# Reshaping a nanobody against a superoxide dismutase maturation protease

The target is the nickel-type superoxide dismutase maturation protease of a Candidatus Saccharibacteria bacterium.

Target sequence: MKKMLYIRRVVGKSMWPILDPEQVVLVMRKRRYREEDVVVILHDGKEKIKRIREEHRGRFDMRGDNPARSTDSRHFGLIEKSDIIGKVIWPRV

The binder is a nanobody, a single antibody domain whose framework carries the loops CDR1, CDR2 and CDR3.

Starting design: EVQLVESGGGLVQTGDSLRLSCAASGSGFPIEFAAWFRQAPGKQRELVARVDRDGSTDYADFAKVRFTISRDTAKQTVYLQMSSLRPEDTAVYYCAVRIGNNFYWGQGTQVTVSS

The predicted pose of the binder on its target:
């Protein structure tokens, strides 16, 4: 059975001021993800933390809350569900 | 349960001023920081201003001259004073606060600036 709960540390400022660099979050794998969920994704071999702006036929438009410091779907396009590690469930975002 | 109540939005004309208010209730714990965000139709939500517990402020470039964020600690209330409003300031404005490690969002208040 795959692990469902993860601890992660925020790197960078793409989600600032909602999440600070080095802030610890709890991440849970979900069956489905919704608009406004903050998620950890795997992209280019790296974990990135973003907010789901919207879903397009099972693919997700990812955005950092800090656009000036975020490389996201504006740059790399939509993300498949299979590339979502999980949703930030703590702290509340 | 923490609740945020936003007020002060509405329809105004170019050049007008508005003061938005955001009152936090349901927690006896201090607000670590507060922020205002805005979202225009079809655009991404963007930071307007942030005020920290010690009173330090940070502003988006578009807001630095025309907007002032402040807080009243005794009332657990955060304000955004907006002056010299322009049609491009039309958006839903959201209050957001951190209490402890948790970040809470208000429901949003509409600001519409007509030419």

The site on the target includes a loop bearing nonpolar W16, P17 and I18 and acidic D20, the tail from W90 to V93, and a more polar surface around E36, R53 and R63. Residues are numbered sequentially along each chain, without an antibody numbering scheme. All structures and changes in binding described here are predictions, not measurements.

In the starting design, binder residues F33, F37, L47, R50, F103 and W105 cover the nonpolar part of the target's loop, and CDR3 runs along its tail. The binder's G42, Q44 and R45 meet the polar surface. Each candidate is built from, and compared with, the best design so far, called the parent.

## The target's tail and the loop around D20

The first candidate carries N102→H in CDR3 and ranks about level with the parent. Binder N102 lies against target R92 and hydrogen-bonds to its backbone. Histidine does the same and also touches target W90 and P91. The wider contact brings no evident advantage, so asparagine stays.

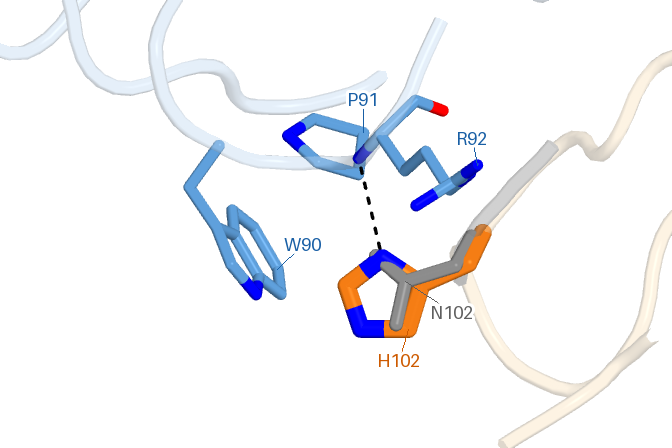
N102→H is shown with the old side chain in gray, the new one in orange, and target W90, P91 and R92 in blue. Dashes in these pictures mark polar contacts in a single prediction; the description keeps to bonds found in a majority of the models.

With R50→G in CDR2, the design is predicted to bind worse. The parent's arginine rests against target W16 and P17, whereas the candidate cannot be placed reliably on the target. The carbon stem of an arginine can cover nonpolar rings, and glycine probably gives up that cover. R50 is retained.

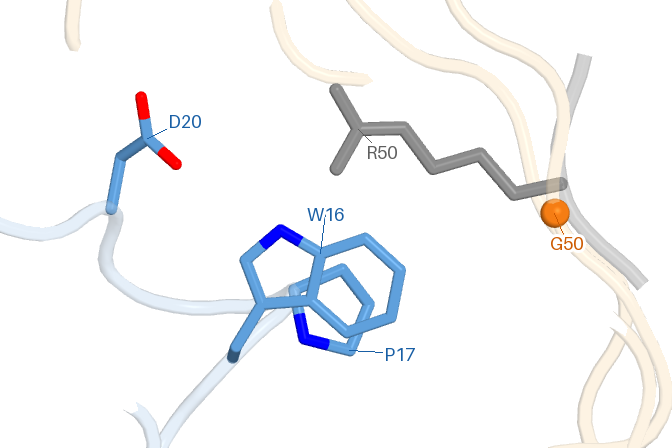
R50→G appears beside target W16, P17 and D20.

The CDR3 substitution R98→Y scores below the parent and is dropped. Binder R98 forms a salt bridge with target D20 and hydrogen bonds to target Q23 and the backbone of I18. The tyrosine variant has no dependable modelled position, so its contacts are unknown. A neutral ring cannot form a salt bridge, however, which is a plausible reason for the decline.

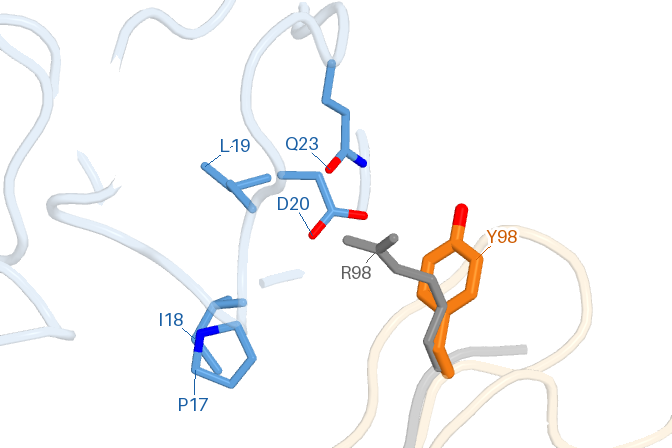
R98→Y is laid onto the parent's pose, near target I18, D20 and Q23.

## CDR3 and CDR1 around target I18

N101→L + F103→V, both in CDR3, ranks better and becomes the parent. Leucine keeps the asparagine's contact with target W90 and extends to P91, both suitable partners for a nonpolar side chain. Valine, like the phenylalanine before it, sits against target I18 and shares a backbone hydrogen bond with target R92.

Elsewhere, binder Q44 gains a hydrogen bond to target R63 and binder R50 gains one to the backbone of target P17, while binder R98 loses its bond to target Q23. Because the substitutions arrive together, this comparison cannot credit either alone.

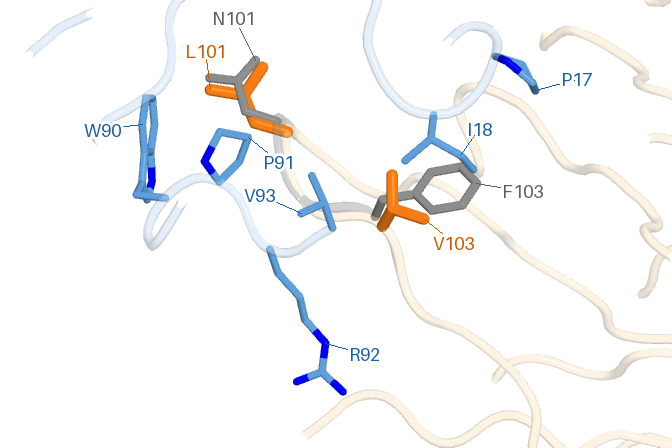
N101→L + F103→V is drawn with target P17, I18 and W90 through V93.

In CDR1, F33→S leaves predicted binding about the same. The parent's phenylalanine covers target P17 and I18, while serine makes no lasting contact. Binder R98 trades its salt bridge with target D20 for hydrogen bonds to the backbone of P17 and I18, and binder R50 loses its bond to P17. The new bonds may offset the losses. The parent keeps F33.

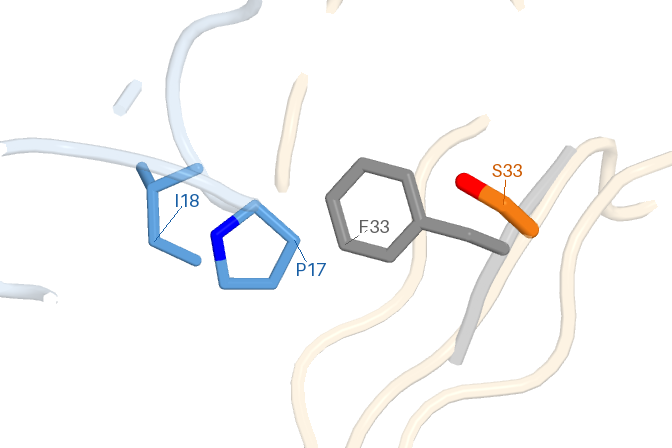
F33→S is shown next to target P17 and I18.

V103→A in CDR3 scores about even with the parent and is not carried forward. Alanine preserves the contact with target I18 and the backbone bond to R92, and it also touches V93. Binder R98 regains its bond to target Q23 as binder R50 loses its bond to target P17. Bulk seems unnecessary at position 103, perhaps because its hydrogen bond uses only main-chain atoms.

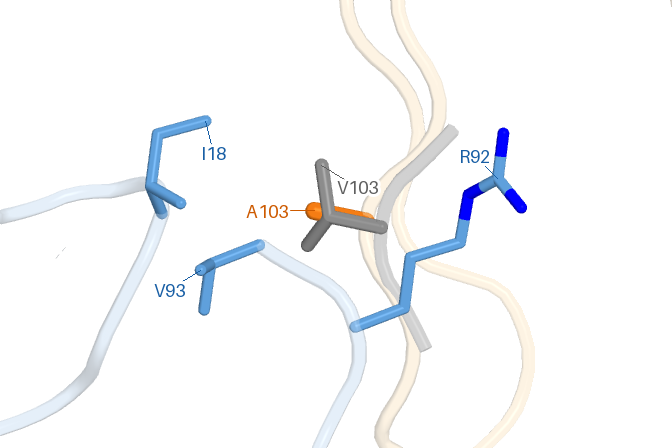
V103→A appears with target I18, R92 and V93.

The candidate with F33→W in CDR1 is predicted to bind better and takes over as parent. Tryptophan contacts the same target residues, P17 and I18, although the hydrogen bonds from binder Q44 to target R63 and from binder R50 to target P17 disappear. Its broader ring may cover the nonpolar patch more fully. Since serine roughly matches phenylalanine, this is no simple trend with size.

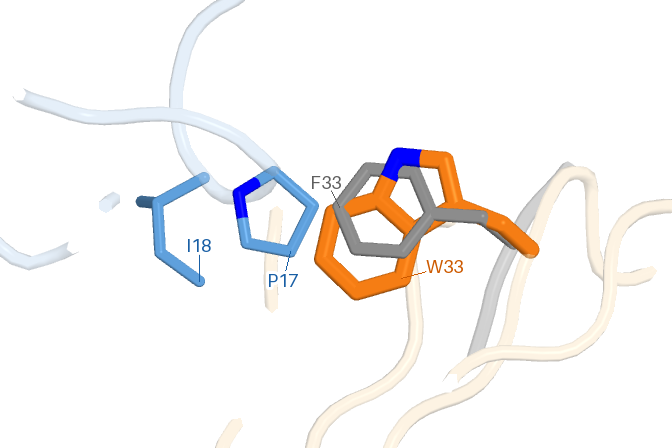
F33→W is drawn beside target P17 and I18.

## Contacts with target R92, W16 and D20

N102→Q in CDR3 ranks far worse and is discarded. Glutamine still lies against target R92 and bonds to its backbone, and binder R50 even recovers its hydrogen bond to target P17. These contacts do not explain the large drop. The extra methylene group may make the same bond more awkward to form, but that is conjecture.

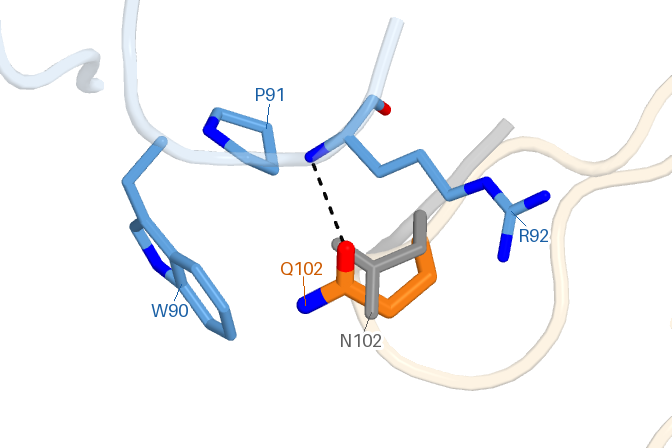
N102→Q is shown with target W90, P91 and R92.

Spanning CDR2 and CDR3, R50→A + N102→Y + V103→W scores far below the parent, which is kept. The original residues touch target W16, P17, I18 and R92, but no trustworthy arrangement emerges for the new complex. Lost cover at position 50 and crowding by the large CDR3 rings are both possible causes, and they cannot be separated here.

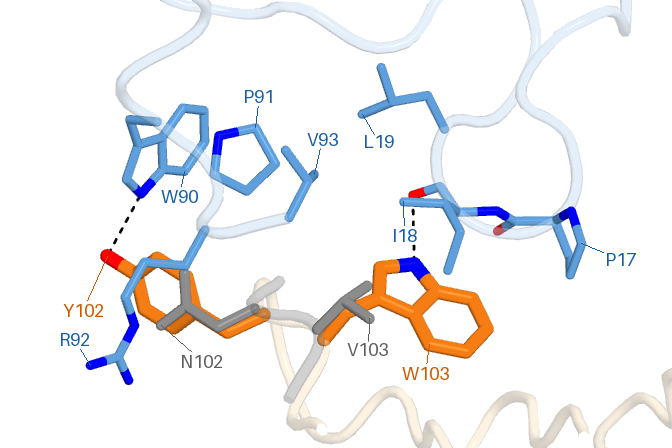
N102→Y + V103→W appears among target P17 through L19 and W90 through V93.

R50→K in CDR2 scores above the parent and replaces it. Lysine rests on target W16 and P17 as arginine does, and binder Q44 recovers its hydrogen bond to target R63. Together with the glycine result, this suggests that a long side chain with a carbon stem suits the position. The local contacts do not show why lysine is preferred, though its smaller charged tip may fit more easily.

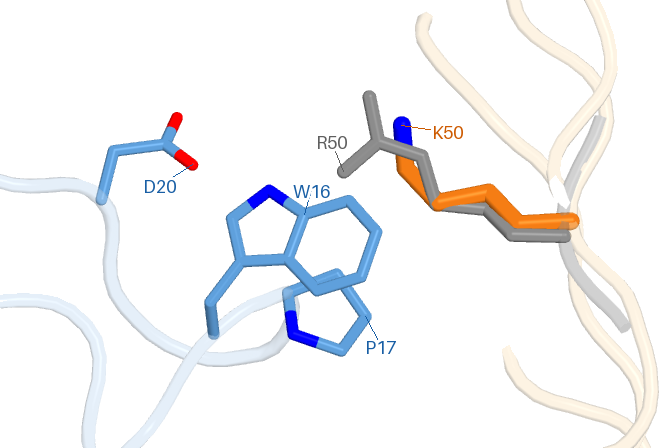
R50→K is drawn near target W16, P17 and D20.

With R98→N in CDR3, the candidate ranks worse. The parent's arginine pairs with target D20, whereas the shorter, uncharged asparagine finds no consistent partner. This agrees with the tyrosine result in suggesting that reach and positive charge matter here. R98 stays.

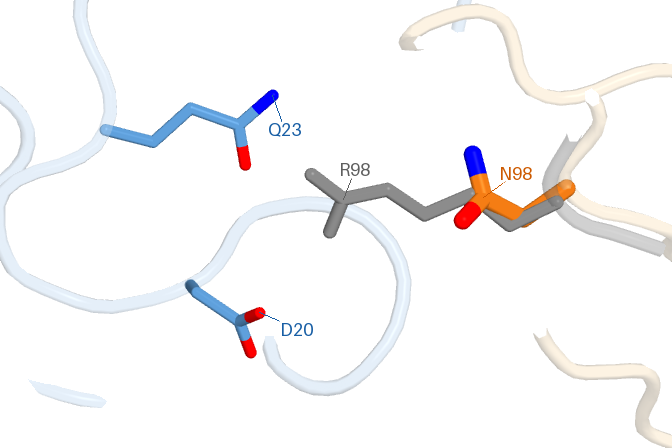
R98→N is shown beside target D20 and Q23.

## Around the target's tryptophans and tail

A34→G + D58→Y + G100→L, with a substitution in each CDR, is predicted to bind better and becomes the parent. Of these positions, only 58 steadily touches the target, lying against W16 both before and after. An aromatic ring is a plausible improvement on a carboxylate beside tryptophan. However, G34 and L100 could act indirectly through loop shape, so the gain belongs to the set.

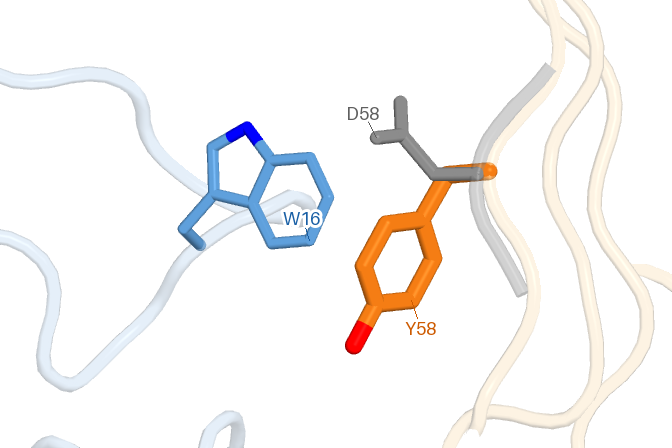
D58→Y appears next to target W16.

W33→F + L101→K + N102→G, across CDR1 and CDR3, ranks far worse and is set aside. Phenylalanine still covers target P17 and I18, but lysine leaves target W90 for a salt bridge with E35, and glycine loses the hold on target R92. Binder Q44 also loses its packing against target R63 and its bond to the backbone of G64. No single cause is isolated, but a new salt bridge evidently does not guarantee a better design.

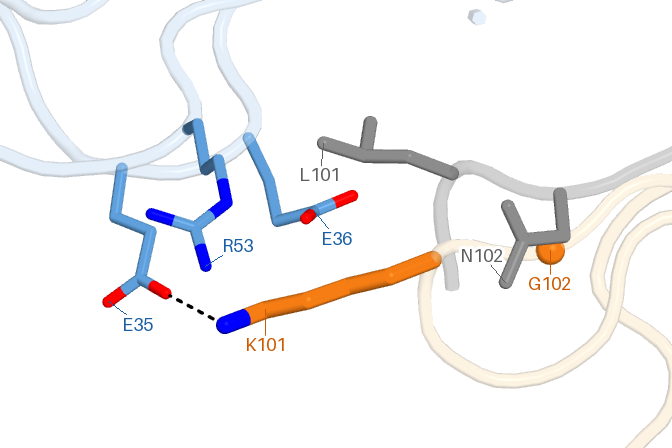
L101→K + N102→G is shown with the parent laid onto the candidate's pose, near target E35, E36 and R53.

The CDR3 reversion L101→N makes little difference to the ranking, and L101 remains. Leucine lies against target W90, whereas asparagine only brushes target Q23, W90, P91 and R92. The leucine contact thus seems to add little in this parent. That hints at a role for F103→V in the earlier paired gain, although other residues have changed since.

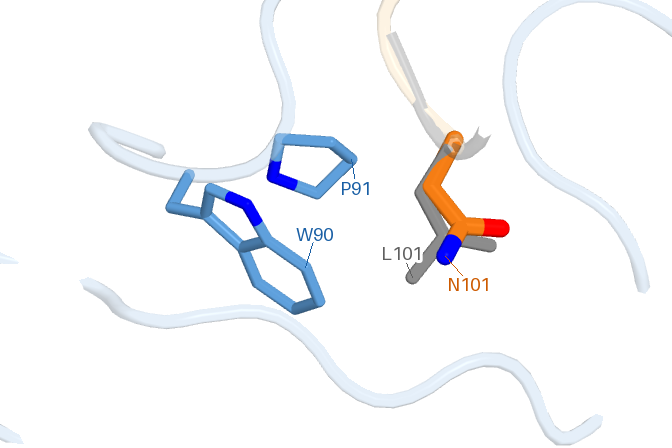
L101→N is drawn with target W90 and P91.

The candidate carrying W33→I + N102→V, in CDR1 and CDR3, is predicted to bind far worse and is dropped. The parent's residues contact target P17, I18 and R92, while the candidate's placement is too uncertain to interpret. Isoleucine lacks the broad ring, and the valine side chain cannot form hydrogen bonds. Either loss, or both, could be responsible.

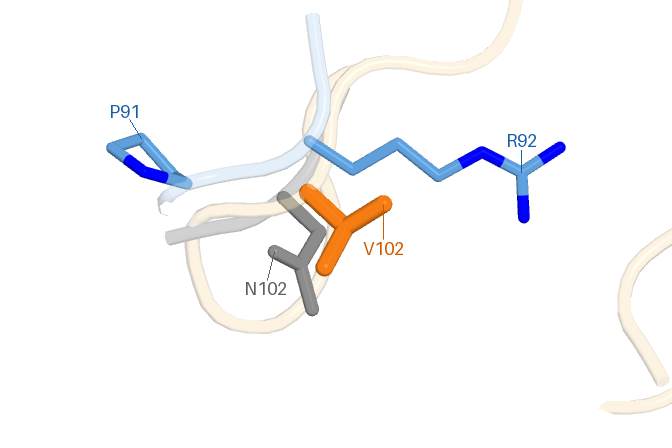
N102→V appears beside target P91 and R92.

Y58→W + L101→F, in CDR2 and CDR3, ranks alongside the parent and does not replace it. Position 58 still rests on target W16, and position 101 on target W90. Enlarging both side chains together reaches no new partners and offers no apparent benefit.

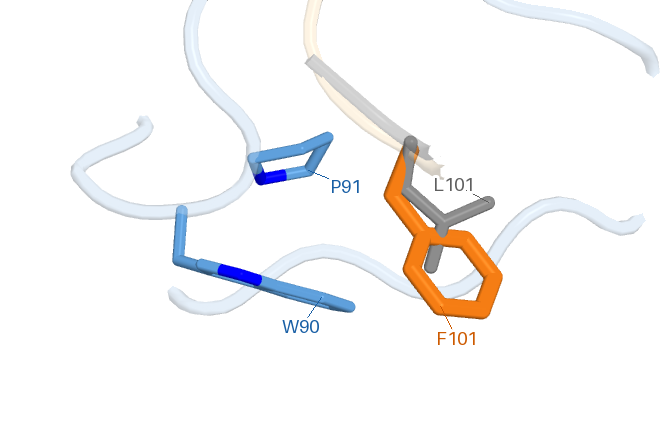
L101→F is shown near target W90 and P91.

## The whole interface

The best design overall carries F33→W + A34→G + R50→K + D58→Y + G100→L + N101→L + F103→V. It ranks far better than the starting design, and its interface is modelled with confidence.

Final design: EVQLVESGGGLVQTGDSLRLSCAASGSGFPIEWGAWFRQAPGKQRELVAKVDRDGSTYYADFAKVRFTISRDTAKQTVYLQMSSLRPEDTAVYYCAVRILLNVYWGQGTQVTVSS

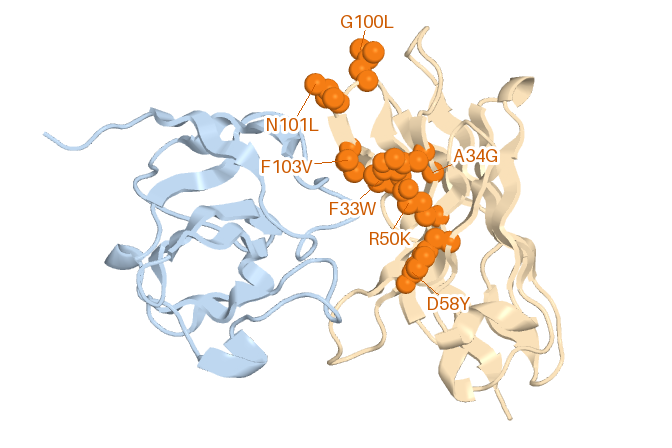
The whole complex shows the target in pale blue and the binder in pale orange, with side chains that differ from the start as orange spheres.

The predictions favor a binder that covers target W16, P17 and I18, using tryptophan at position 33 and lysine at 50. An aromatic residue at 58 also fits, although its evidence comes only from combined substitutions. Framework residues F37, L47 and W105 complete this cover, while binder G42, Q44 and R45 engage target R53, R63 and E36 respectively. These framework positions are never varied, so their preferences remain unknown.

In CDR3, the predictions favor arginine at 98, opposite target D20, and asparagine at 102, bonded to the backbone of target R92, with histidine a comparable alternative. A small nonpolar side chain, valine or alanine, suffices at 103. Position 101, near target W90, accepts leucine or asparagine about equally.

The substitutions to avoid are glycine at 50, tyrosine or asparagine at 98, and especially glutamine at 102. Combinations that put tyrosine, glycine or valine at 102 also rank far worse, so even a conservative change there deserves a test on its own.